Editing a nanobody against a putative thiol peroxidase

The target is a putative bacterial thiol peroxidase with this sequence: MTAPTKAPSAQVSSTTTQTDGYSTEPKILSVTPSLDTPVCDLQAHRFNDEAAQLPGDVVVMNVSMDLPFAINRFCLTGNVDHIKVLSDHRDGAFGLAYGVLIKELRLLARAIFVLDKNDVVRYVELVPEATTPPDYDAALGAARKLL

The starting binder is a nanobody, numbered sequentially along its chain: QVQLQESGGGLVAAGGSLRLSCAASGNISSIFVVGWYRQAPGKERELVASIFKVGLINYADSVKGRFTISRDNAKNTVYLAMASLKPEDTAVYYCAAAMRSRFAVGRQKPEDYDYWGQGTQVTVSS

Predicted structure:
Amino acid sequence: MTAPTKAPSAQVSSTTTQTDGYSTEPKILSVTPSLDTPVCDLQAHRFNDEAAQLPGDVVVMNVSMDLPFAINRFCLTGNVDHIKVLSDHRDGAFGLAYGVLIKELRLLARAIFVLDKNDVVRYVELVPEATTPPDYDAALGAARKLL
Amino acid sequence: QVQLQESGGGLVAAGGSLRLSCAASGNISSIFVVGWYRQAPGKERELVASIFKVGLINYADSVKGRFTISRDNAKNTVYLAMASLKPEDTAVYYCAAAMRSRFAVGRQKPEDYDYWGQGTQVTVSS
Repeated sequence: MTAPTKAPSAQVSSTTTQTDGYSTEPKILSVTPSLDTPVCDLQAHRFNDEAAQLPGDVVVMNVSMDLPFAINRFCLTGNVDHIKVLSDHRDGAFGLAYGVLIKELRLLARAIFVLDKNDVVRYVELVPEATTPPDYDAALGAARKLL
Repeated sequence: QVQLQESGGGLVAAGGSLRLSCAASGNISSIFVVGWYRQAPGKERELVASIFKVGLINYADSVKGRFTISRDNAKNTVYLAMASLKPEDTAVYYCAAAMRSRFAVGRQKPEDYDYWGQGTQVTVSS
């Protein structure tokens, strides 16, 4: 079986400057509609807690359409400091490239992508209902297989 | 219940082109990935290309650069455009669909797919 097509490049932003150094590490992209909702809040916190237990060479990123200021407030008040929380609000470039933008709402679908060190997608989940959490164990398991 | 119908197979000279179609009907909103597989005589079924609901596309190395997978959501049809055909591309081509909401990409096996078409023969003459 052959490897899938390389993951799209997409620029995202946050009020914290995105640090470099992620191109050589496996990545979990945790995609949420908005951190202001309970399921998205729990998803970000669950990955924040699980990221603390992962080897330091797996990068976990949350991506939503929330404004960078709201993201910063969310991270500070919720002590979210083990994952990167990023915004696609400007152009929706991540949502368009990864096929998760809900255009009429300007929100992202709930999804998880796991990328290997070469940015090739190795696991994908698209959660069909906004109130349903993703399968955290499957996503974390897929990431661990890349180490 | 999803039904898949392949069409577009046939006989073509080496270097030629064909376009296969996979029309889906039934409960198609839940299809997460559509894959094209092929089986040559005496060989195991192998993945040729797949396209995910989120737009992710995967190709076998043997066809990369020559084959293009695409879909038309209005017609519920997935296409496999095959160019620069070689005699070793001769096989029965099958369309398959999987309904699961998650998938380990790069380790796709025939048993991961829930629905299969009946196949269409592609024969490339030298």

All structures and outcomes here come from computational prediction, not measurement, and real binding may differ.

The first variant carries Ser101Ala in the binder's CDR3 loop, where serine shares a backbone hydrogen bond with target Leu126. Predicted binding deteriorates sharply, and the starting design remains the baseline. The variant cannot be placed reliably on the target. Alanine can make the same backbone bond, so that contact does not explain the loss.

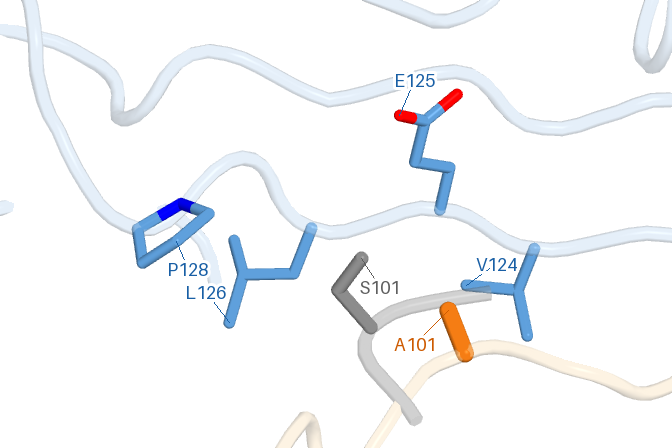
Ser101Ala is overlaid on the baseline pose near target Glu125 and Leu126, with the old side chain gray, the new one orange and target residues blue. These views use one predicted model apiece and draw its polar contacts as dashes; the text counts only contacts that most of the models share.

The next variant pairs Ile57His in CDR2 with Phe103Ala in CDR3. The original residues hydrogen-bond through their backbones to target Thr5 and Val124, respectively. This form of the binder is predicted to grip the target less tightly and is set aside. Its position is uncertain, and the pair alone cannot show which edit is responsible.

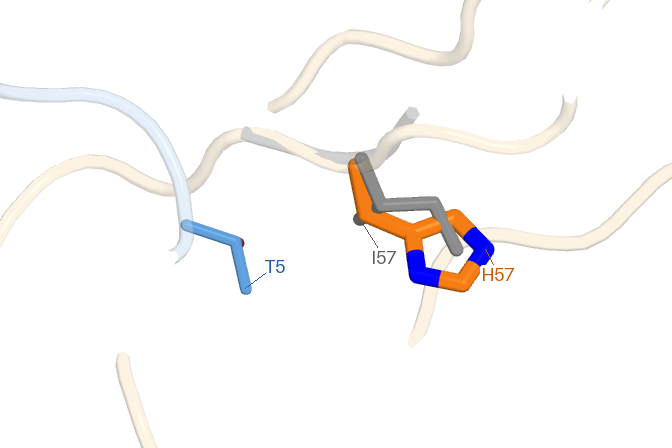
Ile57His from the paired variant is overlaid on the baseline pose beside target Thr5.

Ile57His now appears alone, at the position whose backbone bonds to target Thr5. The edit is expected to leave the binder holding the target less tightly, so isoleucine stays. Again no dependable pose emerges. Histidine is enough to cause a loss, perhaps because the branched isoleucine better supports an extended backbone.

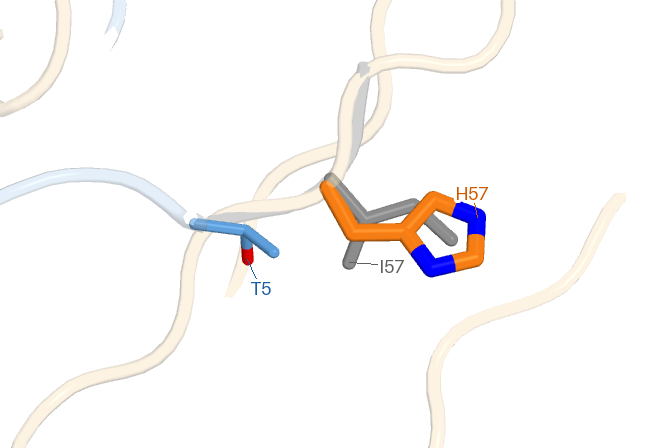
Ile57His alone is overlaid on the baseline pose beside target Thr5.

Phe32Trp in CDR1 comes with Arg102Val in CDR3. Phe32 rests against target Val124 and Leu126, while Arg102 lies along target Tyr123 and Glu125 and forms a salt bridge with Asp135. Computed binding deteriorates greatly, and both edits are dropped. The new contacts are unresolved. The larger ring may crowd its hydrophobic patch, or valine may suit position 102 poorly, but the effects cannot be separated.

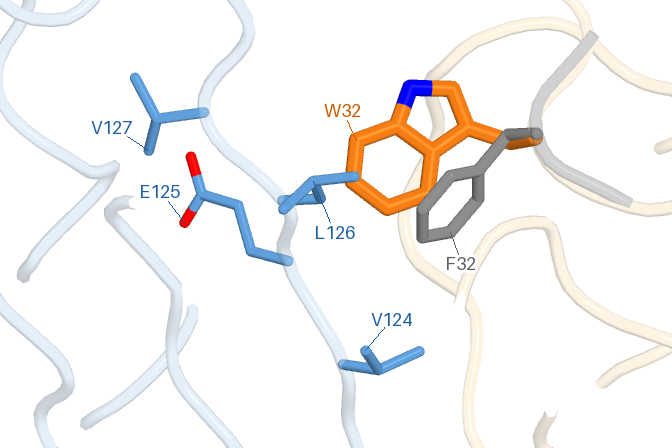
Phe32Trp is overlaid on the baseline pose near target Val124 and Leu126.

Lys53Gly removes a CDR2 side chain that only grazes target Leu126. The glycine form is predicted to grip far less tightly, so lysine is retained. No reliable arrangement is found, and so faint a contact hardly explains the result. Glycine may loosen the loop that presents the binder's neighboring Phe52 and Val54.

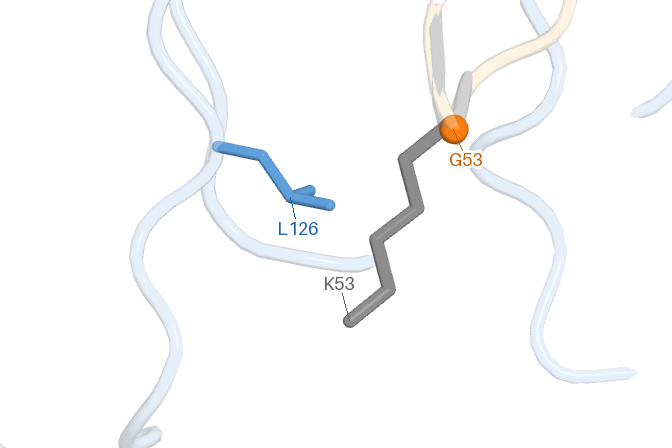
Lys53Gly is overlaid on the baseline pose beside target Leu126.

Arg107Val replaces a positive CDR3 residue lying near the similarly charged target Lys145. The edit is expected to leave binding much weaker and is not kept. Relieving charge repulsion would ordinarily help, so the contacts offer no explanation. Arginine may instead help maintain the loop's shape.

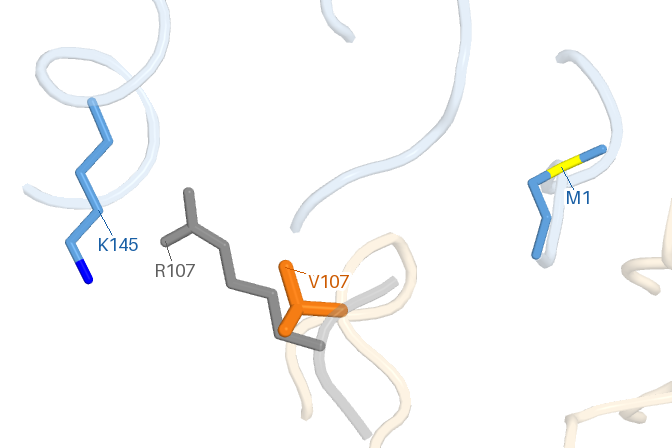
Arg107Val is shown with target Met1 and Lys145.

Arg102Ser shortens the binder residue that contacts target Tyr123 and Glu125 and pairs with Asp135. Predicted binding improves, and this variant becomes the baseline. Serine keeps the contacts with Tyr123 and Glu125 while giving up the salt bridge. A small polar residue may fit more easily against this target strand, and an exposed salt bridge often barely repays the cost of immobilizing a long side chain.

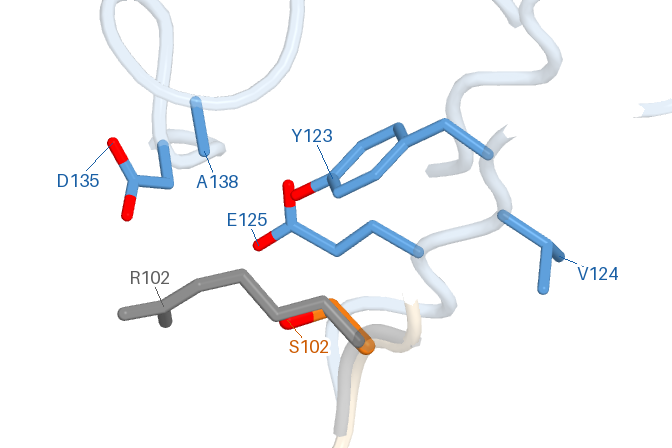
Arg102Ser is shown with target Tyr123, Glu125 and Asp135.

Phe32His and Phe52Glu alter binder rings that both meet target Val124, with Phe32 also reaching Leu126. This form is predicted to hold the target far less tightly and is discarded. Its placement is unclear. Putting polar and charged groups against hydrophobic side chains is a likely cause, though neither edit is tested alone.

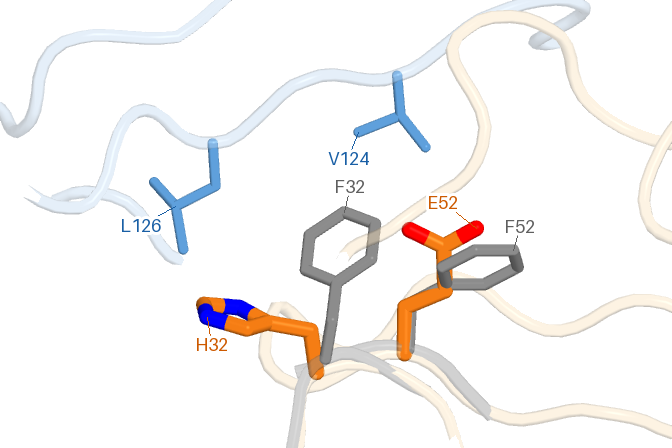
Phe32His and Phe52Glu are overlaid on the baseline pose near target Val124 and Leu126.

Tyr59Ser trims a CDR2 residue that brushes target Thr2 and Ala3. The edit is expected to leave the binder less firmly attached, and tyrosine stays. Serine retains only a light contact with Ala3, while binder Lys53 settles against target Leu126. In this baseline, the ring may help steady a loosely held target N-terminus.

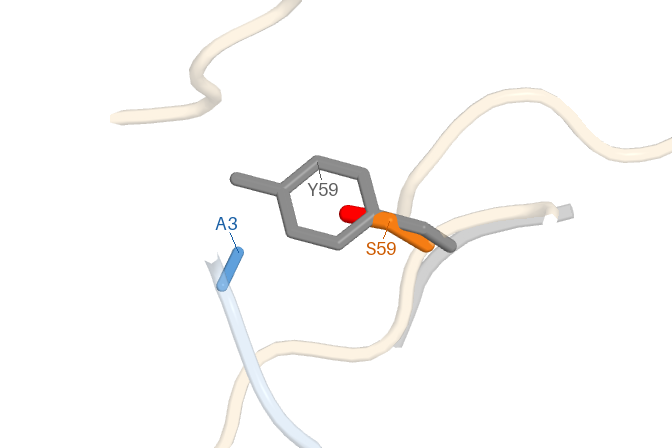
Tyr59Ser is shown beside target Ala3.

Phe103Met changes the CDR3 residue whose backbone pairs with that of target Val124. Modelled binding improves, and the edit joins Arg102Ser in the baseline. The hydrogen bond persists, and binder Lys53 gains closer contact with target Leu126. Flexible methionine may let the loops settle better, although the same Lys53 contact accompanies the preceding loss and is not a sufficient explanation.

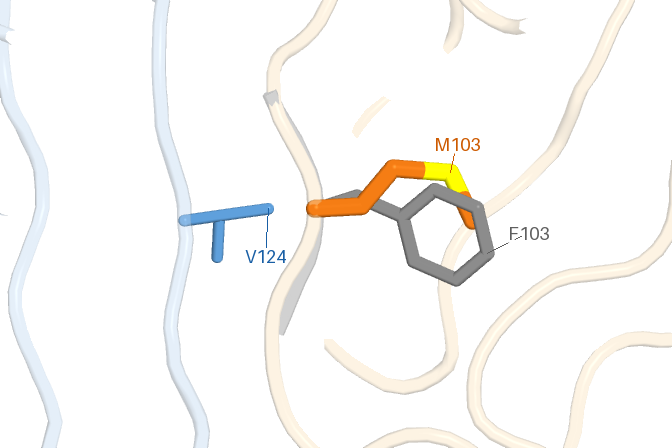
Phe103Met is shown beside target Val124.

Ser102Leu replaces the binder serine, which in this baseline touches target Tyr123 and Glu125 and hydrogen-bonds to Tyr123. The leucine form is predicted to grip much less tightly, so serine remains. Leucine keeps both neighbors and reaches target Asp135, but loses the hydrogen bond. Nonpolar bulk probably sits poorly among these acidic residues. Since serine also outperforms arginine, both size and polarity appear to matter.

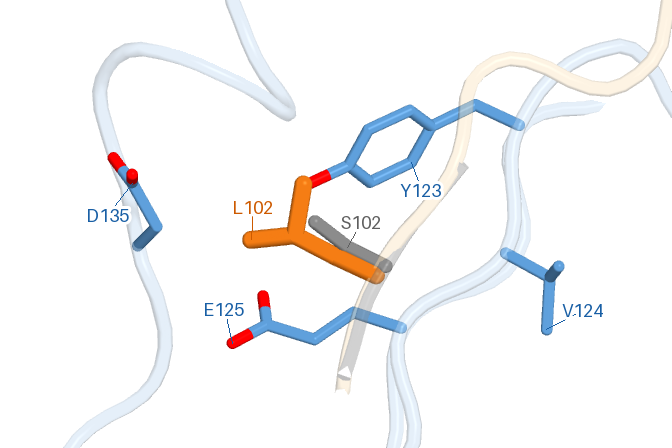
Ser102Leu is shown with target Tyr123, Glu125 and Asp135.

Ala104Leu and Gly106Asn arrive together in CDR3. Ala104 skims target Arg122 and Tyr123, and Gly106 has no consistent partner. The pair is expected to leave the binder holding more tightly, and both edits enter the baseline. Leucine now rests against Tyr123, while asparagine lightly meets target Thr2, Pro4 and Arg122. Leucine may bury more of the aromatic ring and asparagine may restrain the loop, but neither can be credited alone.

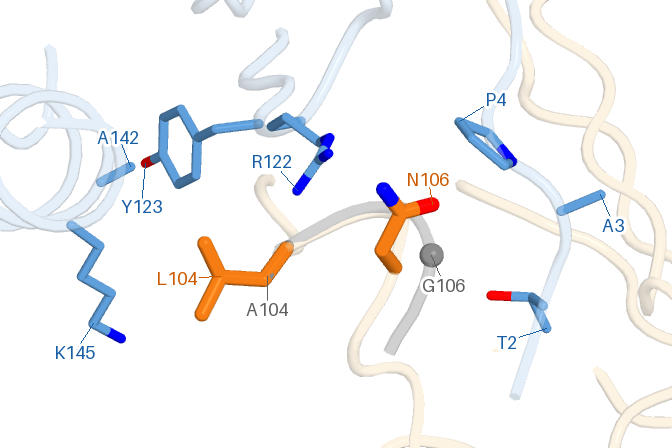
Ala104Leu and Gly106Asn are shown with target Thr2, Pro4, Arg122 and Tyr123.

Tyr59Ser and Ser101Ala are next combined. Binder Tyr59 now shares a backbone hydrogen bond with target Ala3, as Ser101 does with target Leu126. Predicted binding remains comparable, and the baseline is unchanged. Both backbone bonds survive. Each edit is harmful in an earlier setting, which suggests that the revised interface depends less on these side chains to hold its shape.

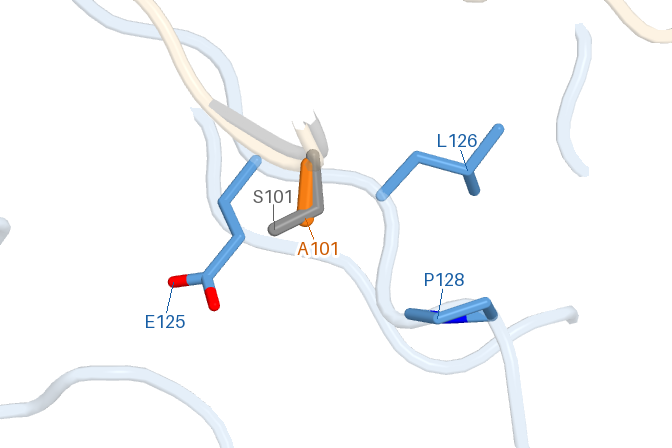
Ser101Ala is shown with target Glu125, Leu126 and Pro128.

Val54Ile and Tyr59Thr both alter CDR2, where Val54 nestles against target Phe113 and Leu126 and Tyr59 bonds to target Ala3. This form is predicted to grip less tightly and is not adopted. Isoleucine keeps valine's partners and adds target Gly99, but threonine loses steady contact with the target. The missing backbone bond may outweigh the extra packing, although crowding by isoleucine is also possible.

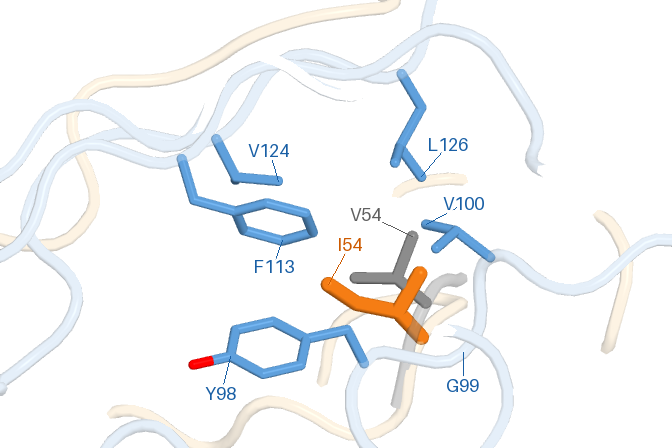
Val54Ile is shown with target Gly99, Phe113 and Leu126.

Tyr59Ser is then applied alone to the binder residue bonded to target Ala3. The edit is expected to leave binding about as tight as before, and the baseline keeps tyrosine. Serine preserves the backbone bond, suggesting that the ring is dispensable once this pairing is established.

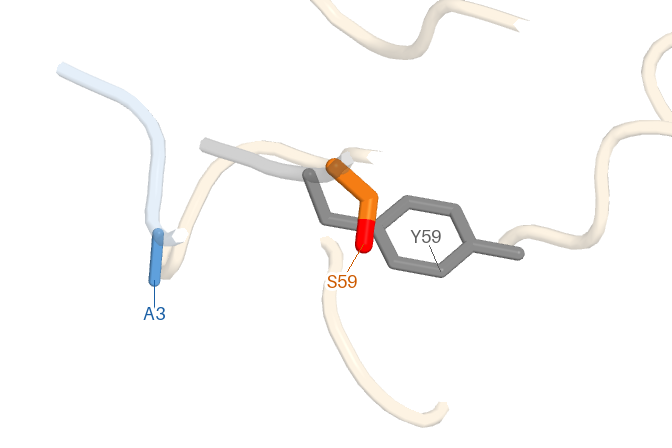
Tyr59Ser is shown next to target Ala3.

The best design overall carries Arg102Ser, Phe103Met, Ala104Leu and Gly106Asn. It is predicted to bind far better than the starting nanobody, with moderate confidence in the modelled interface.

Its sequence is: QVQLQESGGGLVAAGGSLRLSCAASGNISSIFVVGWYRQAPGKERELVASIFKVGLINYADSVKGRFTISRDNAKNTVYLAMASLKPEDTAVYYCAAAMRSSMLVNRQKPEDYDYWGQGTQVTVSS

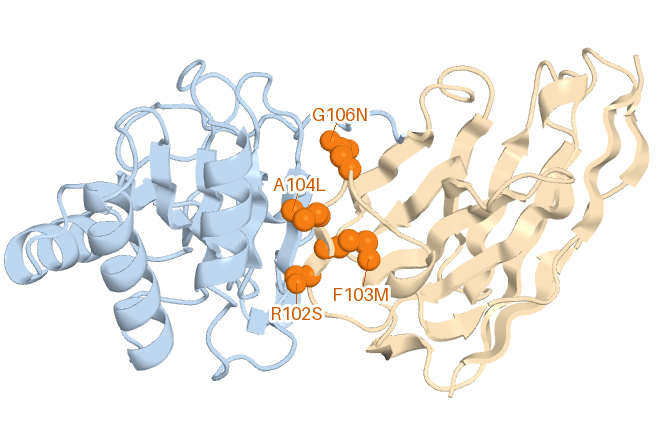
The whole final complex is shown with the target pale blue, the binder pale orange and the side chains that differ from the start as orange spheres.

The predictions favor a binder whose CDR3 runs alongside the target strand, with the backbones of binder residues 101, 103 and 105 bonded to target Leu126, Val124 and Arg122, respectively. Within that loop they prefer small, polar serine at 102, methionine over phenylalanine at 103, and leucine at 104 together with asparagine at 106. Hydrophobic binder residues Phe32, Phe52 and Val54 cover the patch formed by target Phe113, Val124 and Leu126. Binder residues 57 to 59 hold the target's N-terminal segment, where the backbone bond at 59 appears to matter more than the ring.

The predictions disfavor leucine or arginine at binder position 102, histidine at 57, and joint polar replacement of Phe32 and Phe52. They also warn against glycine at 53 and valine at 107, where the original residues matter more than their target contacts suggest. Edits at 59 and 101 are tolerated only in the improved setting, so each is best judged in the design that will carry it.